Antibody Fv design against PhoB

The target is the phosphate regulon transcriptional regulator PhoB from Gammaproteobacteria.

Target sequence: MILALHRVMTGDNPLDMGPTEFKLLHFFMTHPERVYSREQLLNHVWGTNVYVEDRTVDVHIRRLRKALEHSGHDRMVQTVRGTGYRFSTRF

Starting heavy chain (HC) and light chain (LC), each numbered sequentially: VH: QVQLVQSGAEVKKPGSSVKVSCKASGGTFSISFFSWVRQAPGQGLEWMGRIFPVFGDTNYAQKFQGRVTITADKSTSTAYMELSSLRSEDTAVYYCARGPDFGLSFFLVNTMDVWGQGTAVTVSS VL: DIQMTQSPSSLSASVGDRVTITCRASQSISSYLSWYQQKPGKAPKLLIYAASTLQSGVPSRFSGSGSGTDFTLTITSLQPEDFATYYCQQALETPITFGQGTKVEIK

Backbone model:
Amino acid sequence: MILALHRVMTGDNPLDMGPTEFKLLHFFMTHPERVYSREQLLNHVWGTNVYVEDRTVDVHIRRLRKALEHSGHDRMVQTVRGTGYRFSTRF
Amino acid sequence: QVQLVQSGAEVKKPGSSVKVSCKASGGTFSISFFSWVRQAPGQGLEWMGRIFPVFGDTNYAQKFQGRVTITADKSTSTAYMELSSLRSEDTAVYYCARGPDFGLSFFLVNTMDVWGQGTAVTVSS
Amino acid sequence: DIQMTQSPSSLSASVGDRVTITCRASQSISSYLSWYQQKPGKAPKLLIYAASTLQSGVPSRFSGSGSGTDFTLTITSLQPEDFATYYCQQALETPITFGQGTKVEIK
């Protein structure tokens, strides 16, 4: 069994994040300024045929924010209370 | 420094296909977005589609959906664009263009910061 | 799809002039707007991204402003090398779309 199948590499500074965080970041960066519910994020990032609890999204959002903290870009991953999450460069 | 070198000019007949290559050097390949943008003589820029090589996922402009195929070969750091069922109005210069390395700049994902020299494709009978 | 409308389509100016080019998006694109310069026979060159951020190596006489739907590229002291066609591009979503271009010519 392979537990970590992908690494994120950027020039001389590799990003230390798991494959799911990388997919989540990729989705957000290509769909900025829009609010996505947990269900929408599950469908777009995990796919429609995967049984994953909604709160699993929250775990991966937290991990994504942690991976971005060193650059200060964690602030771009925003919680929209009662609705879901948004990637925004306006904060 | 990143460079994009495209294959040479092509002359094609209507109904045929063309495949243009774009070799990247001096940077990372698999985690950068690669777009194809064309420009007909005297006209503006027209985005055709893009690929993210590490995932292999593509997005195409609706105008080209069904006629364009964008691929990437990570082992050779080369992106390809194939346009089928060519017509005279497909006569244009075809550019490949690169977005940033993933994670270096979040504003540049849909922006093209490095461009190839262009490949002239002429479609005539 | 987000449509980008540039104006003017062309303009004539003298070296040293202040030049302003505008770009309007058909819906809000926040600050996801890039500007490109293209000289005849050459590939486009990125000048500005995020509406107002200069790309590395771009002279400070270039500036960008705006957010939402209305954006402006300004050249504060036009130089001989600035005669080119300028394109705006929305960078919010696919399909990526460009303005139709503004040709800046010498008087």

However plausible they seem, the structures and binding effects described here are computed predictions and have not been measured.

1. The first candidate carries HC F33Y, HC D57Q and LC Y32R. HC F33 rests on target H26 and T30, and HC D57 grazes H26. LC Y32 lies against target P32 and E33 and hydrogen-bonds to E33 and T89. The modelled interaction gets weaker, so the starting sequence remains the working design. The candidate has no reliable placement, but arginine may be a poor substitute for a flat ring beside proline.

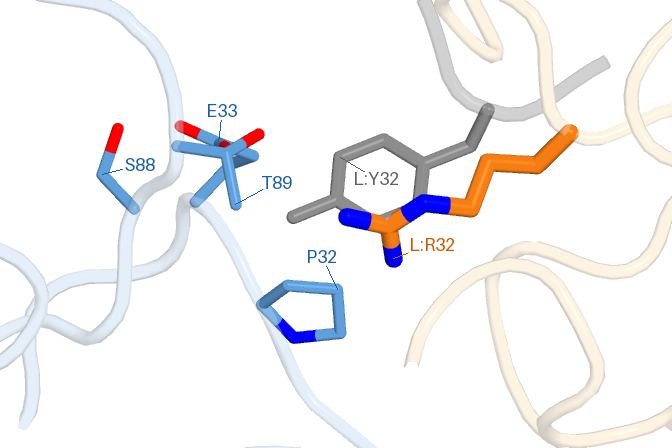
LC Y32R near target P32, E33 and T89, with the old side chain gray, the new one orange and target residues blue. Dashes in these pictures mark polar contacts in a single prediction; only those that persist from model to model count as bonds in the text.

2. HC F102D and LC S31R come next. HC F102, in CDR-H3, covers the target's helical residues F22, L25, H26 and M29, while LC S31 has no steady partner. This candidate is predicted to bind much worse and is dropped. Its position is uncertain, though trading a ring for a charge, with nothing to make up the lost packing, is plausibly costly.

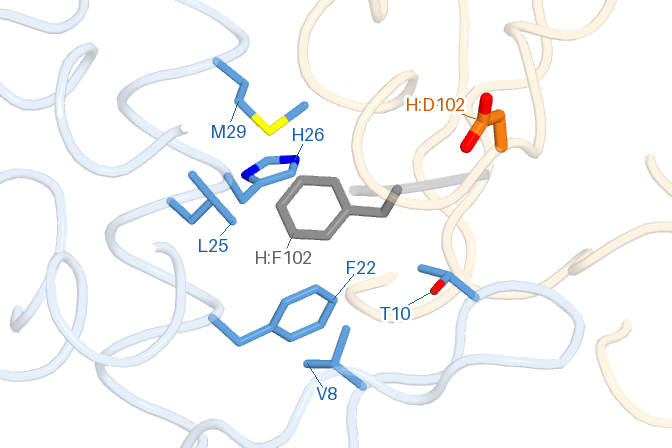
An overlay of HC F102D near target F22, L25, H26 and M29.

3. HC V54E changes a CDR-H2 valine that touches target F22, and LC S31G trims the unengaged serine. Predicted binding is about the same, and neither replacement is kept. HC E54 only brushes F22, and LC G31 brushes target R90. The valine's contact seems to contribute little.

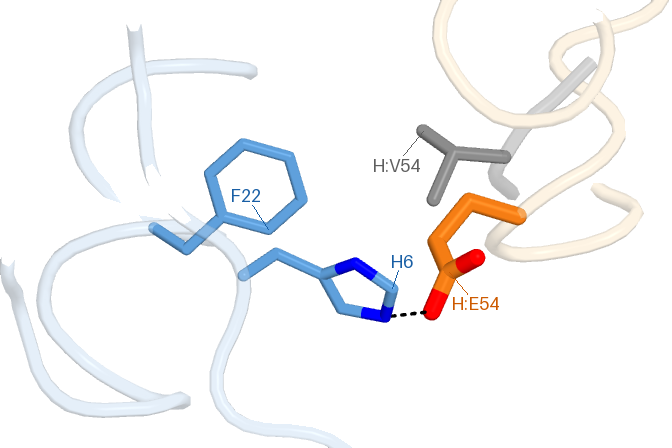
HC V54E near target H6 and F22.

4. HC F102T shrinks the ring over target F22, L25, H26 and M29, while LC Y32W enlarges the one beside target P32 and E33. The result is expected to be a weaker binder and is set aside. No dependable structure emerges. Threonine offers less nonpolar surface and tryptophan lacks the tyrosine hydroxyl, so either could be responsible.

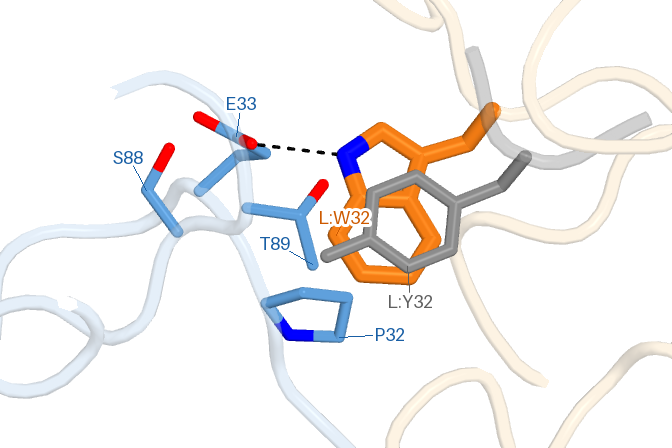
LC Y32W near target P32, E33 and T89.

5. This candidate combines HC F55Y, LC S30D and LC L92G. HC F55 lies on target F22, K23 and H26, LC S30 hydrogen-bonds to target R90, and LC L92 meets target P32 and E33. It is predicted to bind worse and is discarded. The new contacts are unresolved, but glycine cannot supply leucine's packing, which may be part of the cost.

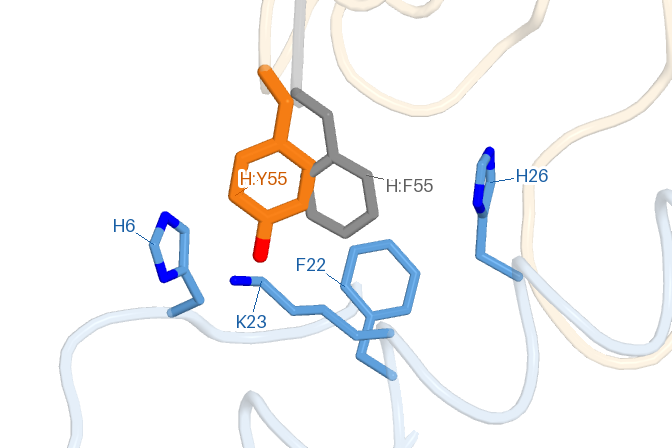
An overlay of HC F55Y near target F22, K23 and H26.

6. HC F33L and HC V109P alter neighboring contacts, the first with target H26 and T30 and the second with target M29 and T30. The modelled interaction gets weaker, and the working design stands. With no clear placement, one can only suggest that leucine fits histidine less well than a ring does, or that proline distorts CDR-H3.

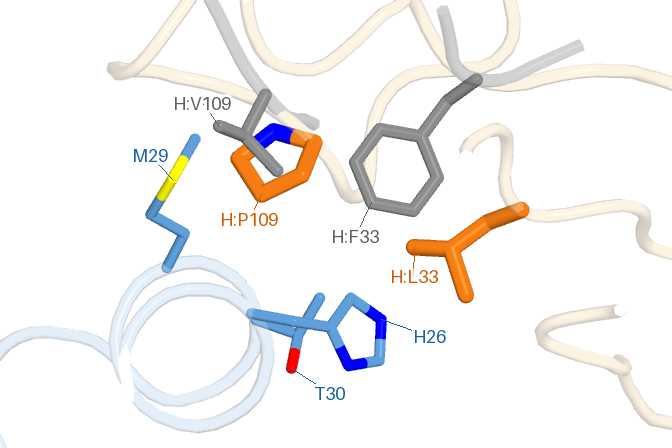
HC V109P and HC F33L near target H26, M29 and T30.

7. HC F107L replaces a ring touching target T89, and LC E93F replaces the glutamate salt-bridged to target R34. A weaker binder is expected, so both are left behind. The binding geometry is unclear, but phenylalanine cannot form that salt bridge, and leucine offers a smaller surface.

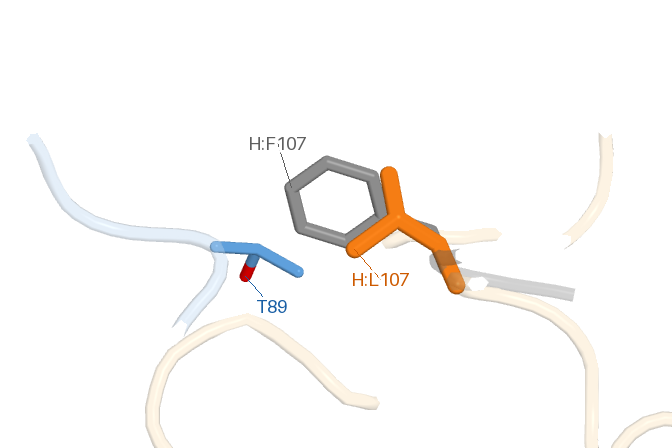
HC F107L near target T89.

8. HC T28R, V54F and D101P are made together. HC T28 grazes target G11, HC V54 touches target F22, and HC D101 grazes target T10 and G11. The candidate is predicted to bind better and becomes the working design. The Fv shifts: HC F54 sits on F22, R28 skims T10, and P101 has no steady partner. HC F102 also gains target M9, and HC F106 gains target T89. Ring-to-ring packing or a stiffer CDR-H3 could help, but the effects cannot be separated.

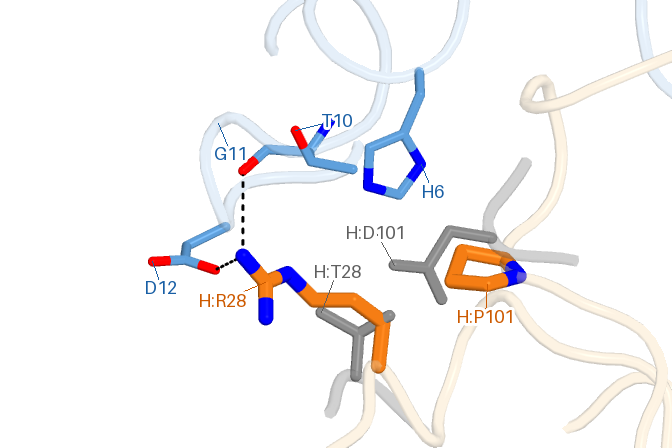
HC T28R and HC D101P near target T10, G11 and D12.

9. HC F102W enlarges the ring now touching target M9, F22, L25, H26 and M29, and LC S31T changes a serine that skims target R90. The modelled interaction is essentially unchanged, and the candidate is not adopted. HC W102 keeps those partners except H26, which now hydrogen-bonds to HC D57. LC T31 has no steady contact, and HC F106 loses target T89. The gains and losses may cancel.

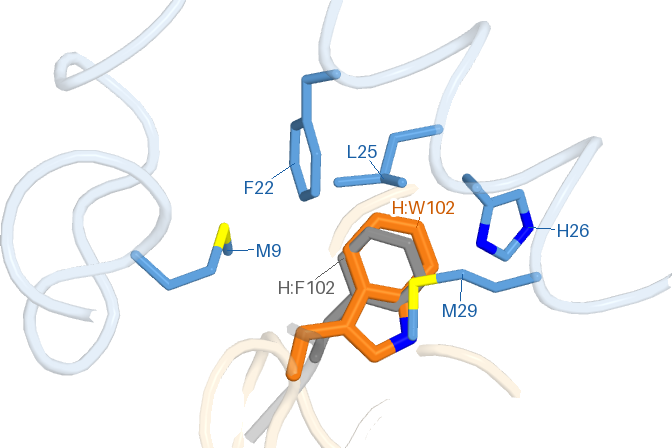
HC F102W near target M9, F22, L25, H26 and M29.

10. HC F54V restores the original valine opposite target F22, and HC V109L lengthens the side chain on target M29 and T30. Predicted binding is far worse, so the working design is retained. No trustworthy arrangement is found. Since earlier designs accommodate HC V54, crowding by leucine is a reasonable suspect, although losing the ring may also matter.

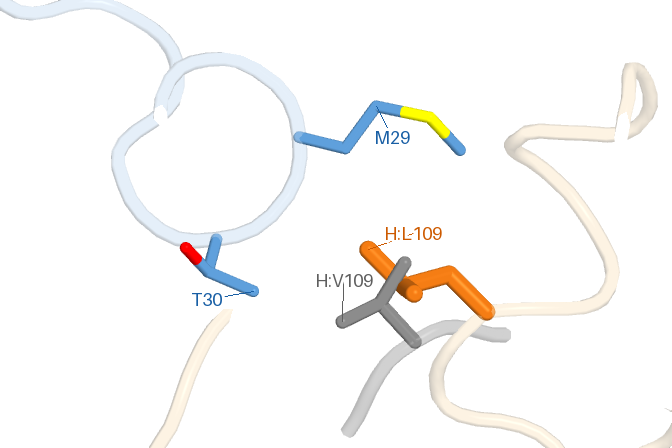
HC V109L near target M29 and T30.

11. HC S105G removes a side chain that grazes target I2 and M29, and HC F107W enlarges the ring on target T89. The modelled interaction gets stronger, and both replacements enter the working design. The Fv repositions, with HC W107 on target M76 and F87 and HC G105 just reaching target H73. HC F102 loses M9, and HC F106 loses T89. The broad indole probably suits its nonpolar partners, and glycine may let the loop adjust.

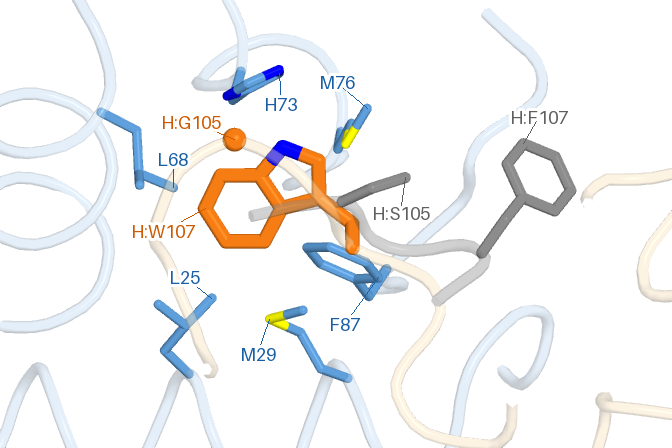
An overlay of HC F107W and HC S105G near target M29, H73, M76 and F87.

12. The replacements are HC D57A, HC G103R and LC S30N. HC D57 grazes target H26, HC G103 sits near target L15, L25 and M29, and LC S30 hydrogen-bonds to target R90. This is expected to be a much weaker binder and is rejected. Its contacts cannot be assigned, but a long charged arginine may fit badly among those nonpolar residues.

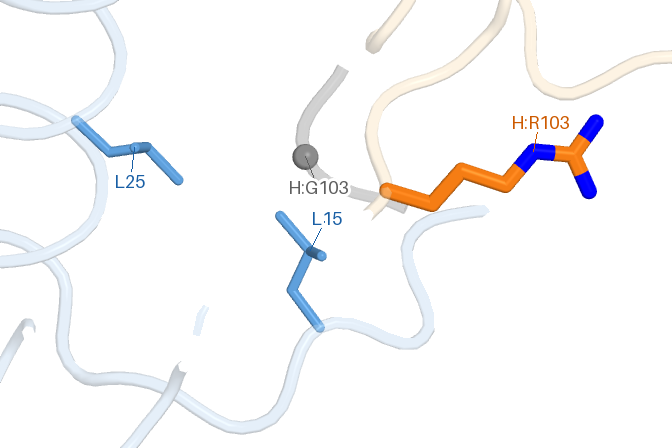
An overlay of HC G103R near target L15 and L25.

13. HC F102D is paired with HC F106W. HC F102 covers target F22, L25, H26 and M29, while HC F106 by now only brushes M29. The pair is predicted to bind better and is carried into the working design. After another shift, HC W106 nestles against target L25, M29, L68 and H73 and hydrogen-bonds to H73. HC D102 has no steady contact, and HC F33 gains packing on H26. The tryptophan seems to take over L25 and M29, which could explain why F102D is tolerated here, unlike in candidate 2. Whether the aspartate itself helps is unknown.

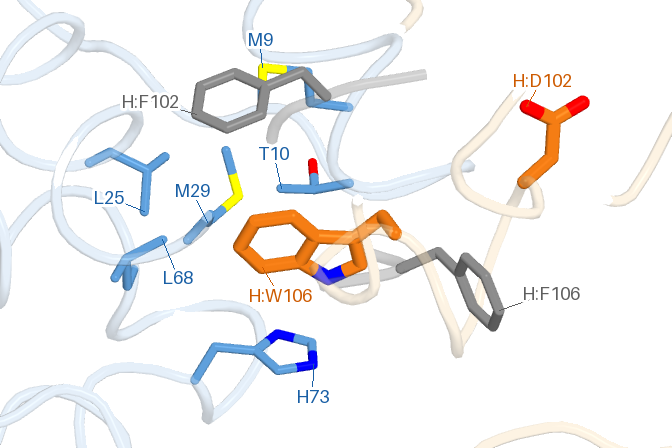
An overlay of HC F106W and HC F102D near target L25, M29, L68 and H73.

14. HC D57N neutralizes the aspartate at the edge of target H26, and LC L92A shortens the leucine against target E33. The modelled interaction gets much weaker, and neither is retained. The candidate cannot be placed reliably. Lost leucine packing may contribute, but these modest contacts do not explain so large a drop.

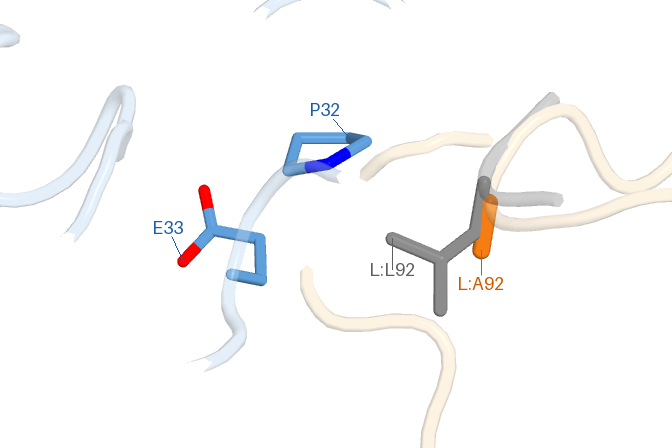
An overlay of LC L92A near target P32 and E33.

15. LC Y32S removes the ring that lies on target P32 and E33 and hydrogen-bonds to E33. LC E93D shortens the salt-bridge partner of target R34. The candidate is predicted to bind worse and goes no further. LC S32 merely grazes target T89 and LC D93 has no steady partner, although HC W107 picks up target F91. Both new side chains appear too short to maintain the old contacts.

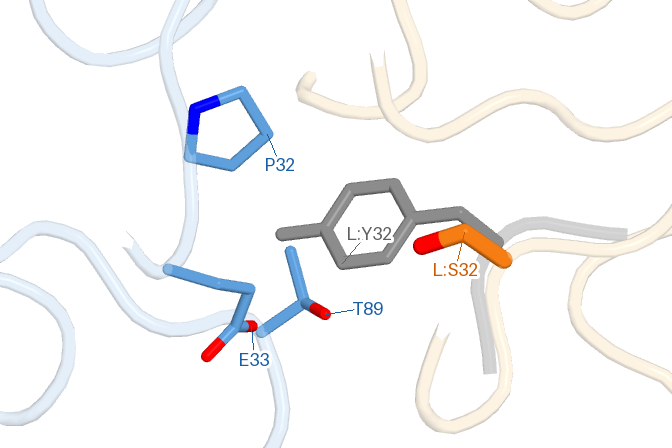
LC Y32S near target P32, E33 and T89.

16. HC V109W puts a bulky ring where valine meets target M29 and T30, and LC Y32V removes the ring on target P32 and E33. A far weaker binder is expected, leaving the working design as it is. The structure is uncertain, but crowding at the first site and lost contacts at the second are both plausible.

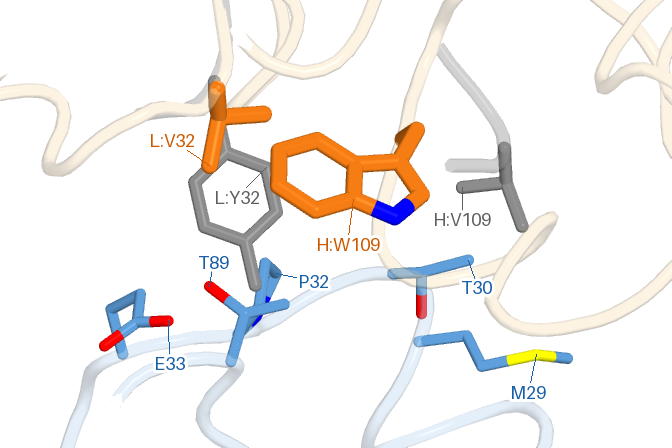
An overlay of HC V109W and LC Y32V near target M29, T30, P32 and E33.

17. HC F54L, HC G103E and LC Y32F are combined. HC F54 rests on target F22, HC G103 has no steady partner, and LC Y32 hydrogen-bonds to target E33 while lying against it and P32. The candidate is predicted to bind much worse and is not kept. No convincing placement results. Possible causes include the missing tyrosine hydroxyl, reduced packing on F22, and a loop that needs glycine's flexibility.

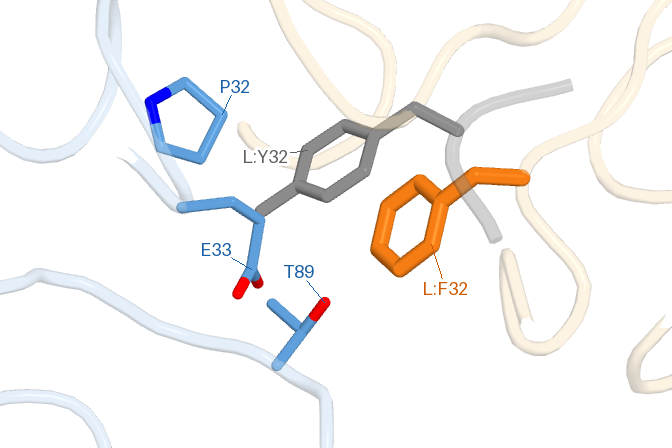
LC Y32F near target P32, E33 and T89.

Candidate 13 is the best design overall. It carries HC T28R, V54F, D101P, F102D, S105G, F106W and F107W, with the LC unchanged. It is predicted to bind far better than the start, and its modelled interface is moderately confident.

Final sequences: VH: QVQLVQSGAEVKKPGSSVKVSCKASGGRFSISFFSWVRQAPGQGLEWMGRIFPFFGDTNYAQKFQGRVTITADKSTSTAYMELSSLRSEDTAVYYCARGPPDGLGWWLVNTMDVWGQGTAVTVSS VL: DIQMTQSPSSLSASVGDRVTITCRASQSISSYLSWYQQKPGKAPKLLIYAASTLQSGVPSRFSGSGSGTDFTLTITSLQPEDFATYYCQQALETPITFGQGTKVEIK

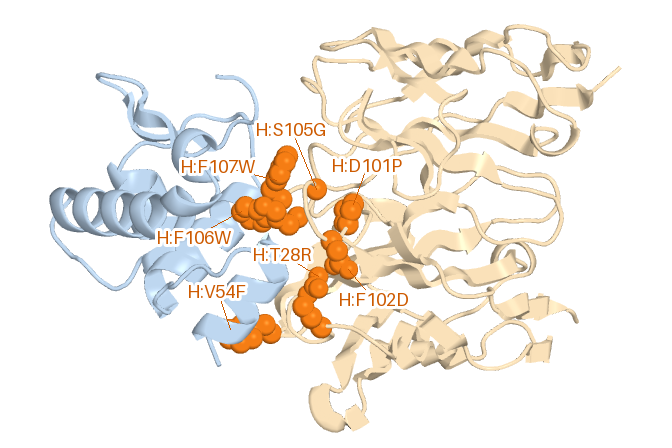
The final complex, with PhoB pale blue, the Fv pale orange and side chains that differ from the start shown as orange spheres.

The predictions favor aromatic side chains across PhoB's helical surface. HC F33, F52, F54 and F55 together cover target F22, K23, H26 and T30, with HC I31 on target L5. In CDR-H3 they favor tryptophan at HC 106, for packing around target L25, M29 and L68 and a hydrogen bond to H73, and at HC 107, against target M76, F87 and T89. A compact valine at HC 109 suits target M29 and T30. Along the target's P32 to R34 loop, they favor the ring and hydroxyl of LC Y32, the packing of LC L92, and a glutamate at LC 93 long enough to reach R34.

The changes to avoid are shortening those LC side chains, altering HC V109, putting long charged residues at HC G103, and removing the HC 102 ring without another to cover target L25 and M29. Every candidate changes several residues at once, so each preference for a single position remains an inference.